Interviewer: How does a small protein hold on to a surface where charged side chains, which water solvates well, lie among hydrophobic groups and exposed backbone? That is the problem posed by this site on a RimJ/RimL family protein N-acetyltransferase.

The target sequence is: MAQLDLPFTRARSERILLRKAVSVDLDAYVEMSADPEVRRYLGSPVSAQRLRARIEARGIASVTEDPGAFVITEPSTGQLIGTLMLERRSVHRRGHVEPDADELEVSYLLRRRSWGQGLATEAVSLLLRTAAAHLPDQTVLAVTQSSNLPSLALAQRIGFAYAATFTEFDAEQWLGAGQLHSLGGISKS

The starting minibinder is: MLKFKKDPDETGEVSFDDRTFPIKNSEDFKKFLKEASKDGKVTEDEARRFVKGEMRQYGAADLLSEK

Backbone model:
Amino acid sequence: MAQLDLPFTRARSERILLRKAVSVDLDAYVEMSADPEVRRYLGSPVSAQRLRARIEARGIASVTEDPGAFVITEPSTGQLIGTLMLERRSVHRRGHVEPDADELEVSYLLRRRSWGQGLATEAVSLLLRTAAAHLPDQTVLAVTQSSNLPSLALAQRIGFAYAATFTEFDAEQWLGAGQLHSLGGISKS
Amino acid sequence: MLKFKKDPDETGEVSFDDRTFPIKNSEDFKKFLKEASKDGKVTEDEARRFVKGEMRQYGAADLLSEK
């Protein structure tokens, strides 16, 4: 299987534990994923009822079965903060900077109650730092609507540099790019 | 070239060449991966990455469990 090779299932920082989803995450995951404000820059609305039914049928573990998929949680309470994903961007989509179109892409979603505390920045940085310890250096992408100023600011703060804009999902997207080892802080001196 | 069309219920369809594959559940997804990669024009991994990216945008990536 030619999937992304990430040999870790947990990672921890001061305020963040990245882990795989478990049963206690279900309610918060559904709330977050169907929250109209959380989805403001993400395509279509999501029915919480249909989402819950699908997840209950498959088990909550299915939402983090991919190697690069994690829930973001608070270590002391176990509370869900959000979700985080590292995966290869499909060659069939727009938004590439390498000739072979085999870049990694990082994406995240946070519960509305967790906004404004630097938690997304900490979680994305933790993921990239941890991944950089296990993968060769390579291009990582971040894609967000140009109008999503908080997400754009986060990407720039982490070190993603502007690469392009393009239209997708009826909105202008900002494409940022960076090298995994630079973004993850691996180039120690 | 793979194309995706969203259905009203957070499911969708993938088109490849002149064929269309419904993606209503994980069984449909597994069937699509196998069939779309059969002639070598698209690898199974490429097909997987495409559909997962599209379905995640619409909040339905949970449909794509391969287990």
């Amino acid at each position: 299987m030619a999937q992304l090779d990430l040999p870790f299932t947990r990672a921890r920082s001061e305020r963040i534990l990245l882990r795989k989803a478990v049963s206690v995450d279900l309610d918060a995951y559904v709330e977050m994923s169907a929250d109209p404000e959380v989805r403001r820059y993400l395509g279509s609305p999501v029915s919480a009822q249909r989402l819950r039914a699908r997840i209950e049928a498959r088990g909550i573990a299915s939402v983090t079965e991919d190697p690069g998929a994690f829930v973001i949680t608070e270590p002391s309470t176990g509370q869900l903060i959000g979700t985080l994903m590292l995966e290869r961007r499909s060659v069939h989509r727009r938004g590439h900077v390498e000739p072979d179109a085999d870049e990694l892409e990082v994406s995240y979603l946070l519960r509305r109650r967790s906004w404004g505390q630097g938690l997304a920045t900490e979680a994305v940085s933790l993921l990239l730092r941890t991944a950089a310890a296990h993968l060769p250096d390579q291009t990582v992408l971040a894609v967000t609507q140009s109008s999503n100023l908080p997400s754009l600011a986060l990407a720039q703060r982490i070190g993603f540099a502007y690469a392009a804009t393009f239209t997708e999902f009826d909105a202008e997207q900002w494409l940022g790019a960076g090298q995994l080892h630079s973004l993850g802080g691996i180039s120690k001196s | 070239m793979l194309k995706f069309k969203k259905d009203p219920d957070e499911t969708g369809e993938v088109s490849f060449d002149d064929r269309t594959f419904p993606i209503k559940n994980s069984e449909d997804f597994k069937k699509f991966l196998k069939e779309a990669s059969k002639d070598g024009k698209v690898t199974e991994d490429e097909a997987r990455r495409f559909v997962k990216g599209e379905m995640r945008q619409y909040g339905a990536a949970d449909l794509l469990s391969e287990k």

Designer: All the structures and binding effects here are computed, not measured, and may be mistaken. The starting design has no dependable predicted placement on the target.

Interviewer: What happens with Glu66 to Arg, in a binder loop?

Designer: Without a settled pose, Glu66 has no identifiable partner. The variant scores below the start. Its placement is also uncertain, so contacts cannot explain the drop.

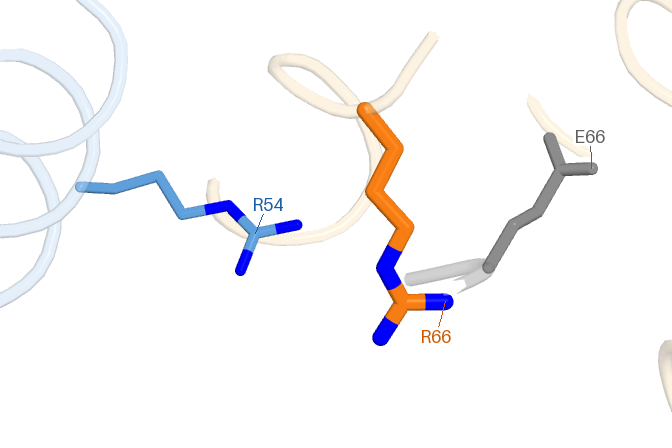
Glu66 to Arg near target Arg54, with the old binder laid onto the new pose; the old side chain is gray, the new one orange and target residues blue. Throughout, dashed lines are the polar contacts of just the one model drawn; the discussion ignores those that don't recur across predictions.

Interviewer: And Arg56 to Asp, in the binder's second helix?

Designer: Arg56 has no reliable contacts at this stage. Asp scores below the start as well. It shortens the side chain and reverses its charge, but with no trustworthy pose, neither change can be blamed.

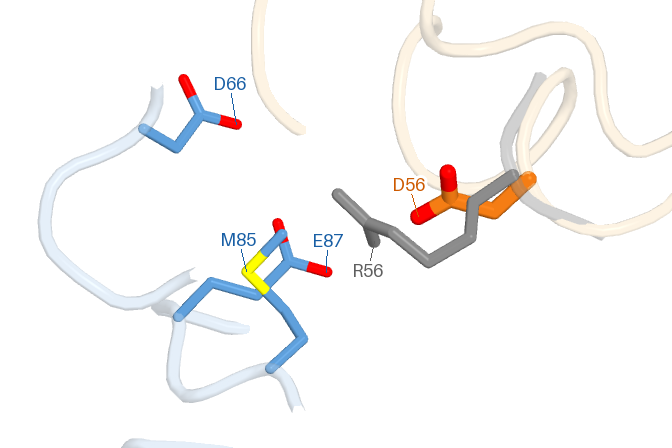
Arg56 to Asp, with target Asp66, Met85 and Glu87.

Interviewer: What about Ser26 to Gly, in the first helix?

Designer: Ser26 has no known partner either. The variant scores about level with the start and remains poorly placed, so Ser stays.

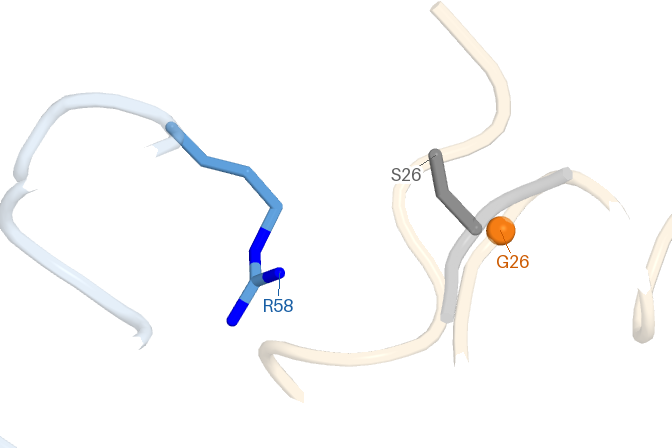
Ser26 to Gly, with target Arg58.

Interviewer: Lys67 to Arg, at the binder's C-terminus?

Designer: Nothing can be assigned to Lys67 yet. Exchanging one positive side chain for another leaves the result essentially unchanged and the pose unresolved. Lys is retained.

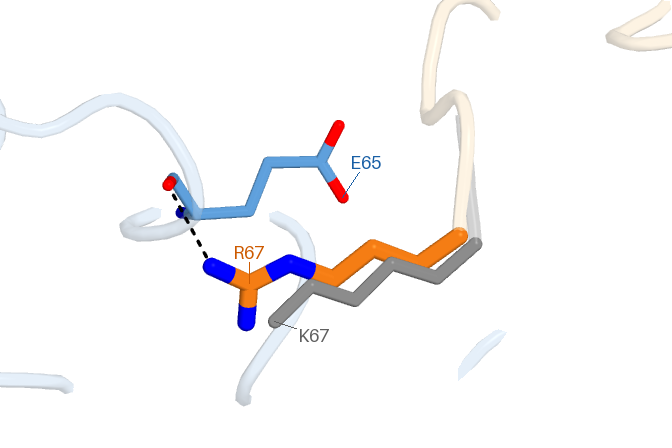
Lys67 to Arg, with target Glu65.

Interviewer: How does Gln57 to Tyr fare, in the second helix?

Designer: Gln57 likewise lacks defined contacts. This variant scores above the start and becomes the running best. In the pose that emerges, Tyr57 lies against target Leu42, Gly43 and Phe169. Its backbone hydrogen-bonds to Arg39 and to the Gly43 backbone, which its side chain also bonds to. The ring probably suits this patch because it covers nonpolar surface while offering a hydroxyl to exposed backbone.

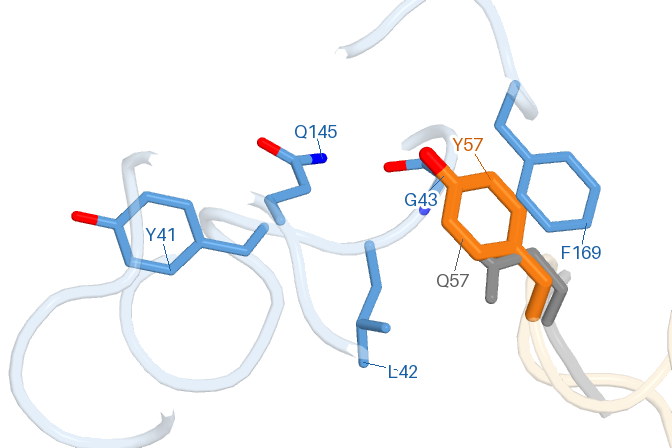
Gln57 to Tyr, with target Tyr41, Leu42, Gly43, Gln145 and Phe169.

Interviewer: What does Glu46 to Ala do, earlier in that helix?

Designer: Glu46 rests against target Val91. Ala scores far above the running best and is carried forward. Its backbone hydrogen-bonds to target Ser90. Elsewhere, binder Val42 meets target His92, binder Glu10 shifts from target Ser47 to Arg54, and binder Lys6 leaves target Ser44. A like-charge approach between binder Arg49 and target Arg88 disappears. A small, helix-favoring residue may let the helix sit better against this loop.

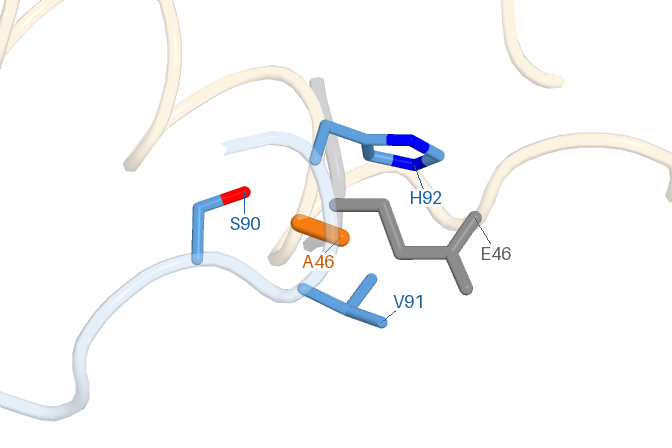
Glu46 to Ala, with target Ser90, Val91 and His92.

Interviewer: And its neighbor, Ala47 to Glu?

Designer: Ala47 only grazes target His92. The variant falls far below the running best, and its placement becomes unreliable. There may be no room for a larger, charged group, though no contacts confirm that.

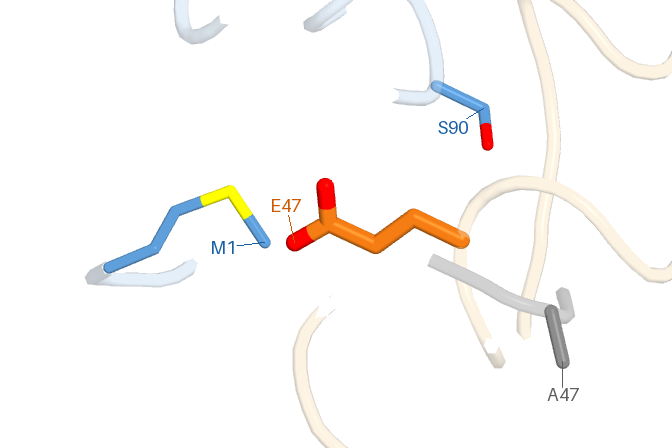
Ala47 to Glu, with the variant laid onto the earlier pose and target Met1 and Ser90 drawn.

Interviewer: What about Phe50 to Tyr, a turn further along?

Designer: Phe50 sits against target His92 and Arg93. Tyr scores far below it. The ring keeps both partners, while binder Glu10 moves from target Arg54 back to Ser47. The hydroxyl might be awkward to bury, but the contacts hardly explain so large a drop.

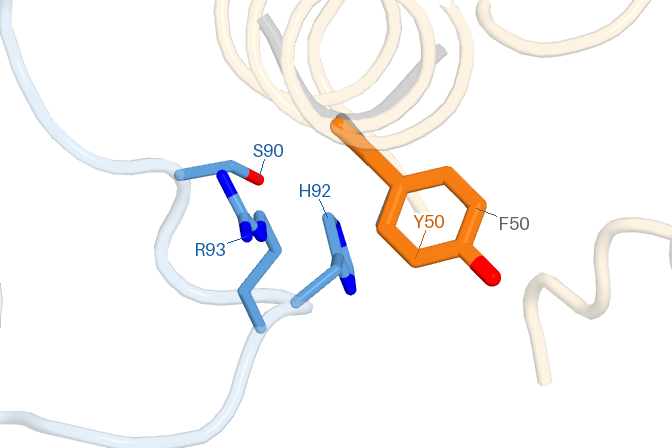
Phe50 to Tyr, with target Ser90, His92 and Arg93.

Interviewer: Ala60 to Asn, in the third helix?

Designer: Ala60 just brushes target Arg54. With Asn, the design scores well below the running best, a large loss. Asn hydrogen-bonds to Arg54, but binder Glu10 no longer lies against that arginine, and binder Lys67 leaves target Glu65. The new bond may cost more in nearby fit than it returns.

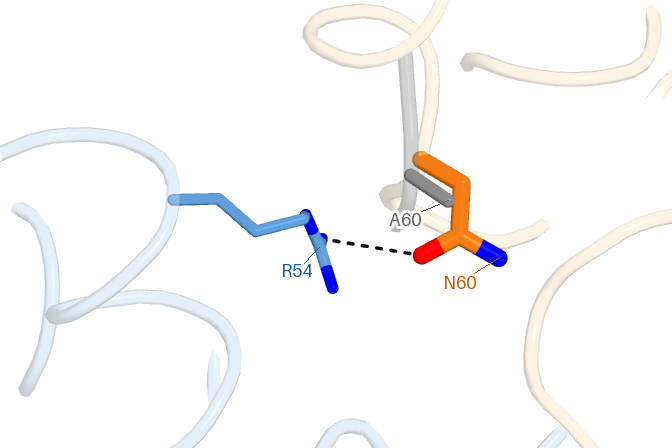
Ala60 to Asn, with target Arg54.

Interviewer: What happens with Tyr58 to Ala, in the second helix?

Designer: Tyr58 covers target Gly43. This substitution scores far below the running best, and the binder loses its defined position. Glycine leaves the backbone exposed for a flat ring to rest on, and a methyl group probably cannot reach it.

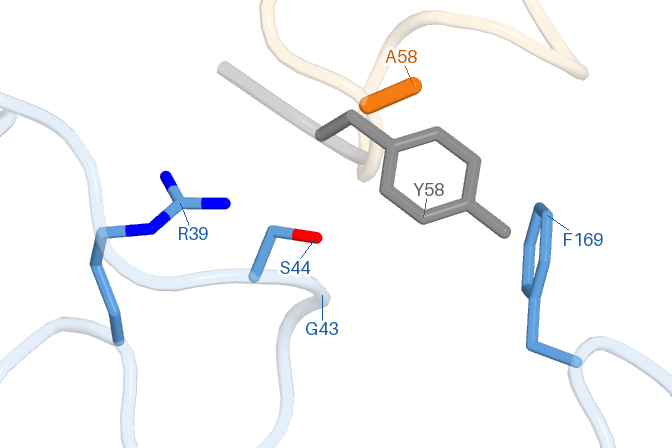
Tyr58 to Ala, with the variant laid onto the earlier pose and target Arg39, Gly43, Ser44 and Phe169 drawn.

Interviewer: And Val42 to Leu, in the loop before that helix?

Designer: Val42 touches target His92. Leu comes in far below the running best. It still meets His92, but binder Glu10 slips off target Arg54 and binder Arg49 again nears target Arg88, although a like-charge pairing of binder Glu54 with target Glu168 goes away. The longer side chain may nudge the binder out of register.

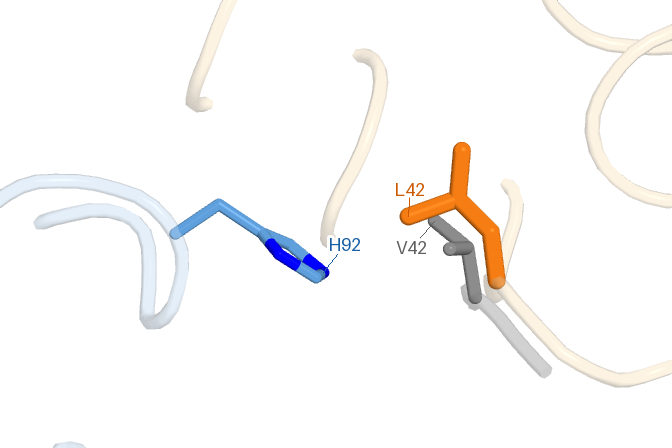
Val42 to Leu, with target His92.

Interviewer: How about Arg56 to Ser?

Designer: In the running best, Arg56 forms a salt bridge with target Glu87. Ser scores far below Arg. It holds no lasting contact with the target, and the binder adopts another pose. As perhaps with Asp earlier, a short side chain seems unable to span the gap.

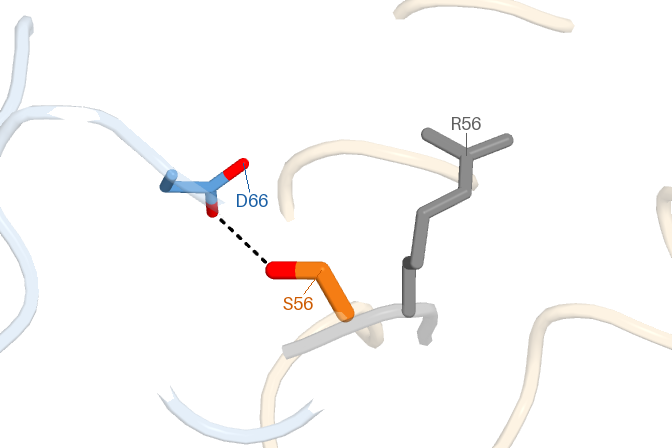
Arg56 to Ser, with the old binder laid onto the new pose and target Asp66 drawn.

Interviewer: What does Tyr58 to Phe do?

Designer: Tyr58, again, lies over target Gly43. The variant scores below the running best, though less severely than Ala did. Phe keeps Gly43 and adds target Phe169, while binder Glu10 loses its packing with target Arg54. Together these variants suggest that the ring does much of the work and the hydroxyl helps, though no hydrogen bond accounts for that.

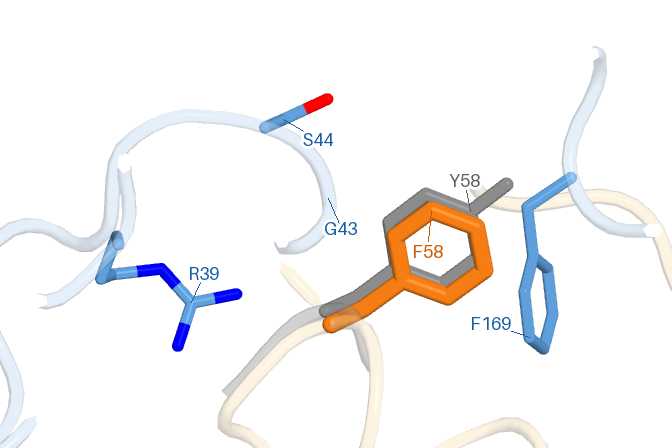
Tyr58 to Phe, with target Arg39, Gly43, Ser44 and Phe169.

Interviewer: And Arg56 to Trp?

Designer: Arg56 is still paired with target Glu87. Trp scores above the running best and takes its place. The salt bridge is gone, and the indole nestles against target Leu42 and Ser107. Binder Arg49 now leans on Glu87, and binder Tyr58 reaches target Phe169. Since both Arg and Trp outdo short residues here, reach and buried surface probably matter more than charge.

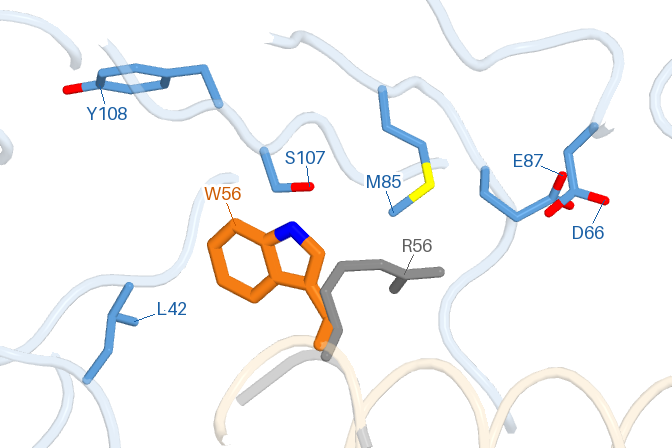
Arg56 to Trp, with target Leu42, Asp66, Met85, Glu87, Ser107 and Tyr108.

Interviewer: What about Gly53 to Ala, in the same helix?

Designer: Gly53 skims target Arg93 and Phe169. The variant scores about even with the running best, so Gly stays. The methyl group meets Arg93 and binder Asp62 settles against target Arg54, but binder Trp56 loses Ser107 and Tyr58 loses Phe169. Such gains and losses may cancel.

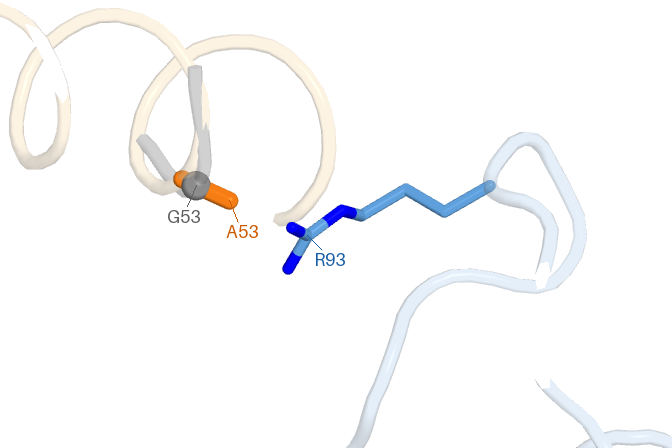
Gly53 to Ala, with target Arg93.

Interviewer: Which design is best overall?

Designer: The one combining Gln57 to Tyr, Glu46 to Ala and Arg56 to Trp. It scores far above the start, and its interface is predicted with confidence.

Its sequence is: MLKFKKDPDETGEVSFDDRTFPIKNSEDFKKFLKEASKDGKVTEDAARRFVKGEMWYYGAADLLSEK

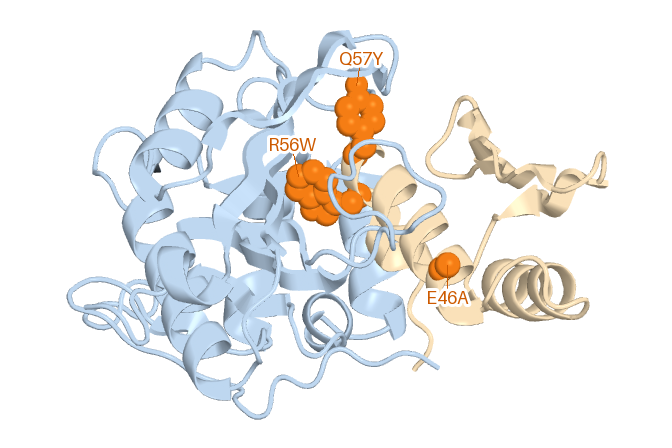
The final complex, with the target pale blue, the binder pale orange and side chains that differ from the start as orange spheres.

Interviewer: So what does this target want from a binder?

Designer: The predictions favor an aromatic cluster on the second helix: Trp56 against target Leu42 and Ser107, Tyr57 across Leu42, Gly43 and Phe169, and Tyr58 over Gly43 and Phe169. Along the target loop from Ser90 to Arg93, they favor Ala at binder positions 46 and 47, Val at 42 and Phe at 50. Binder Glu10 forms modelled salt bridges with target Arg50 and Arg54, Asp62 with Arg54, and Lys52 with Asp66, though no variant tests these directly.

The predictions argue against short side chains at 56 and 58, Glu at 46 or 47, Leu at 42, Tyr at 50 and Asn at 60. They favor large rings at 56 to 58 and a close, uncrowded fit beside target His92.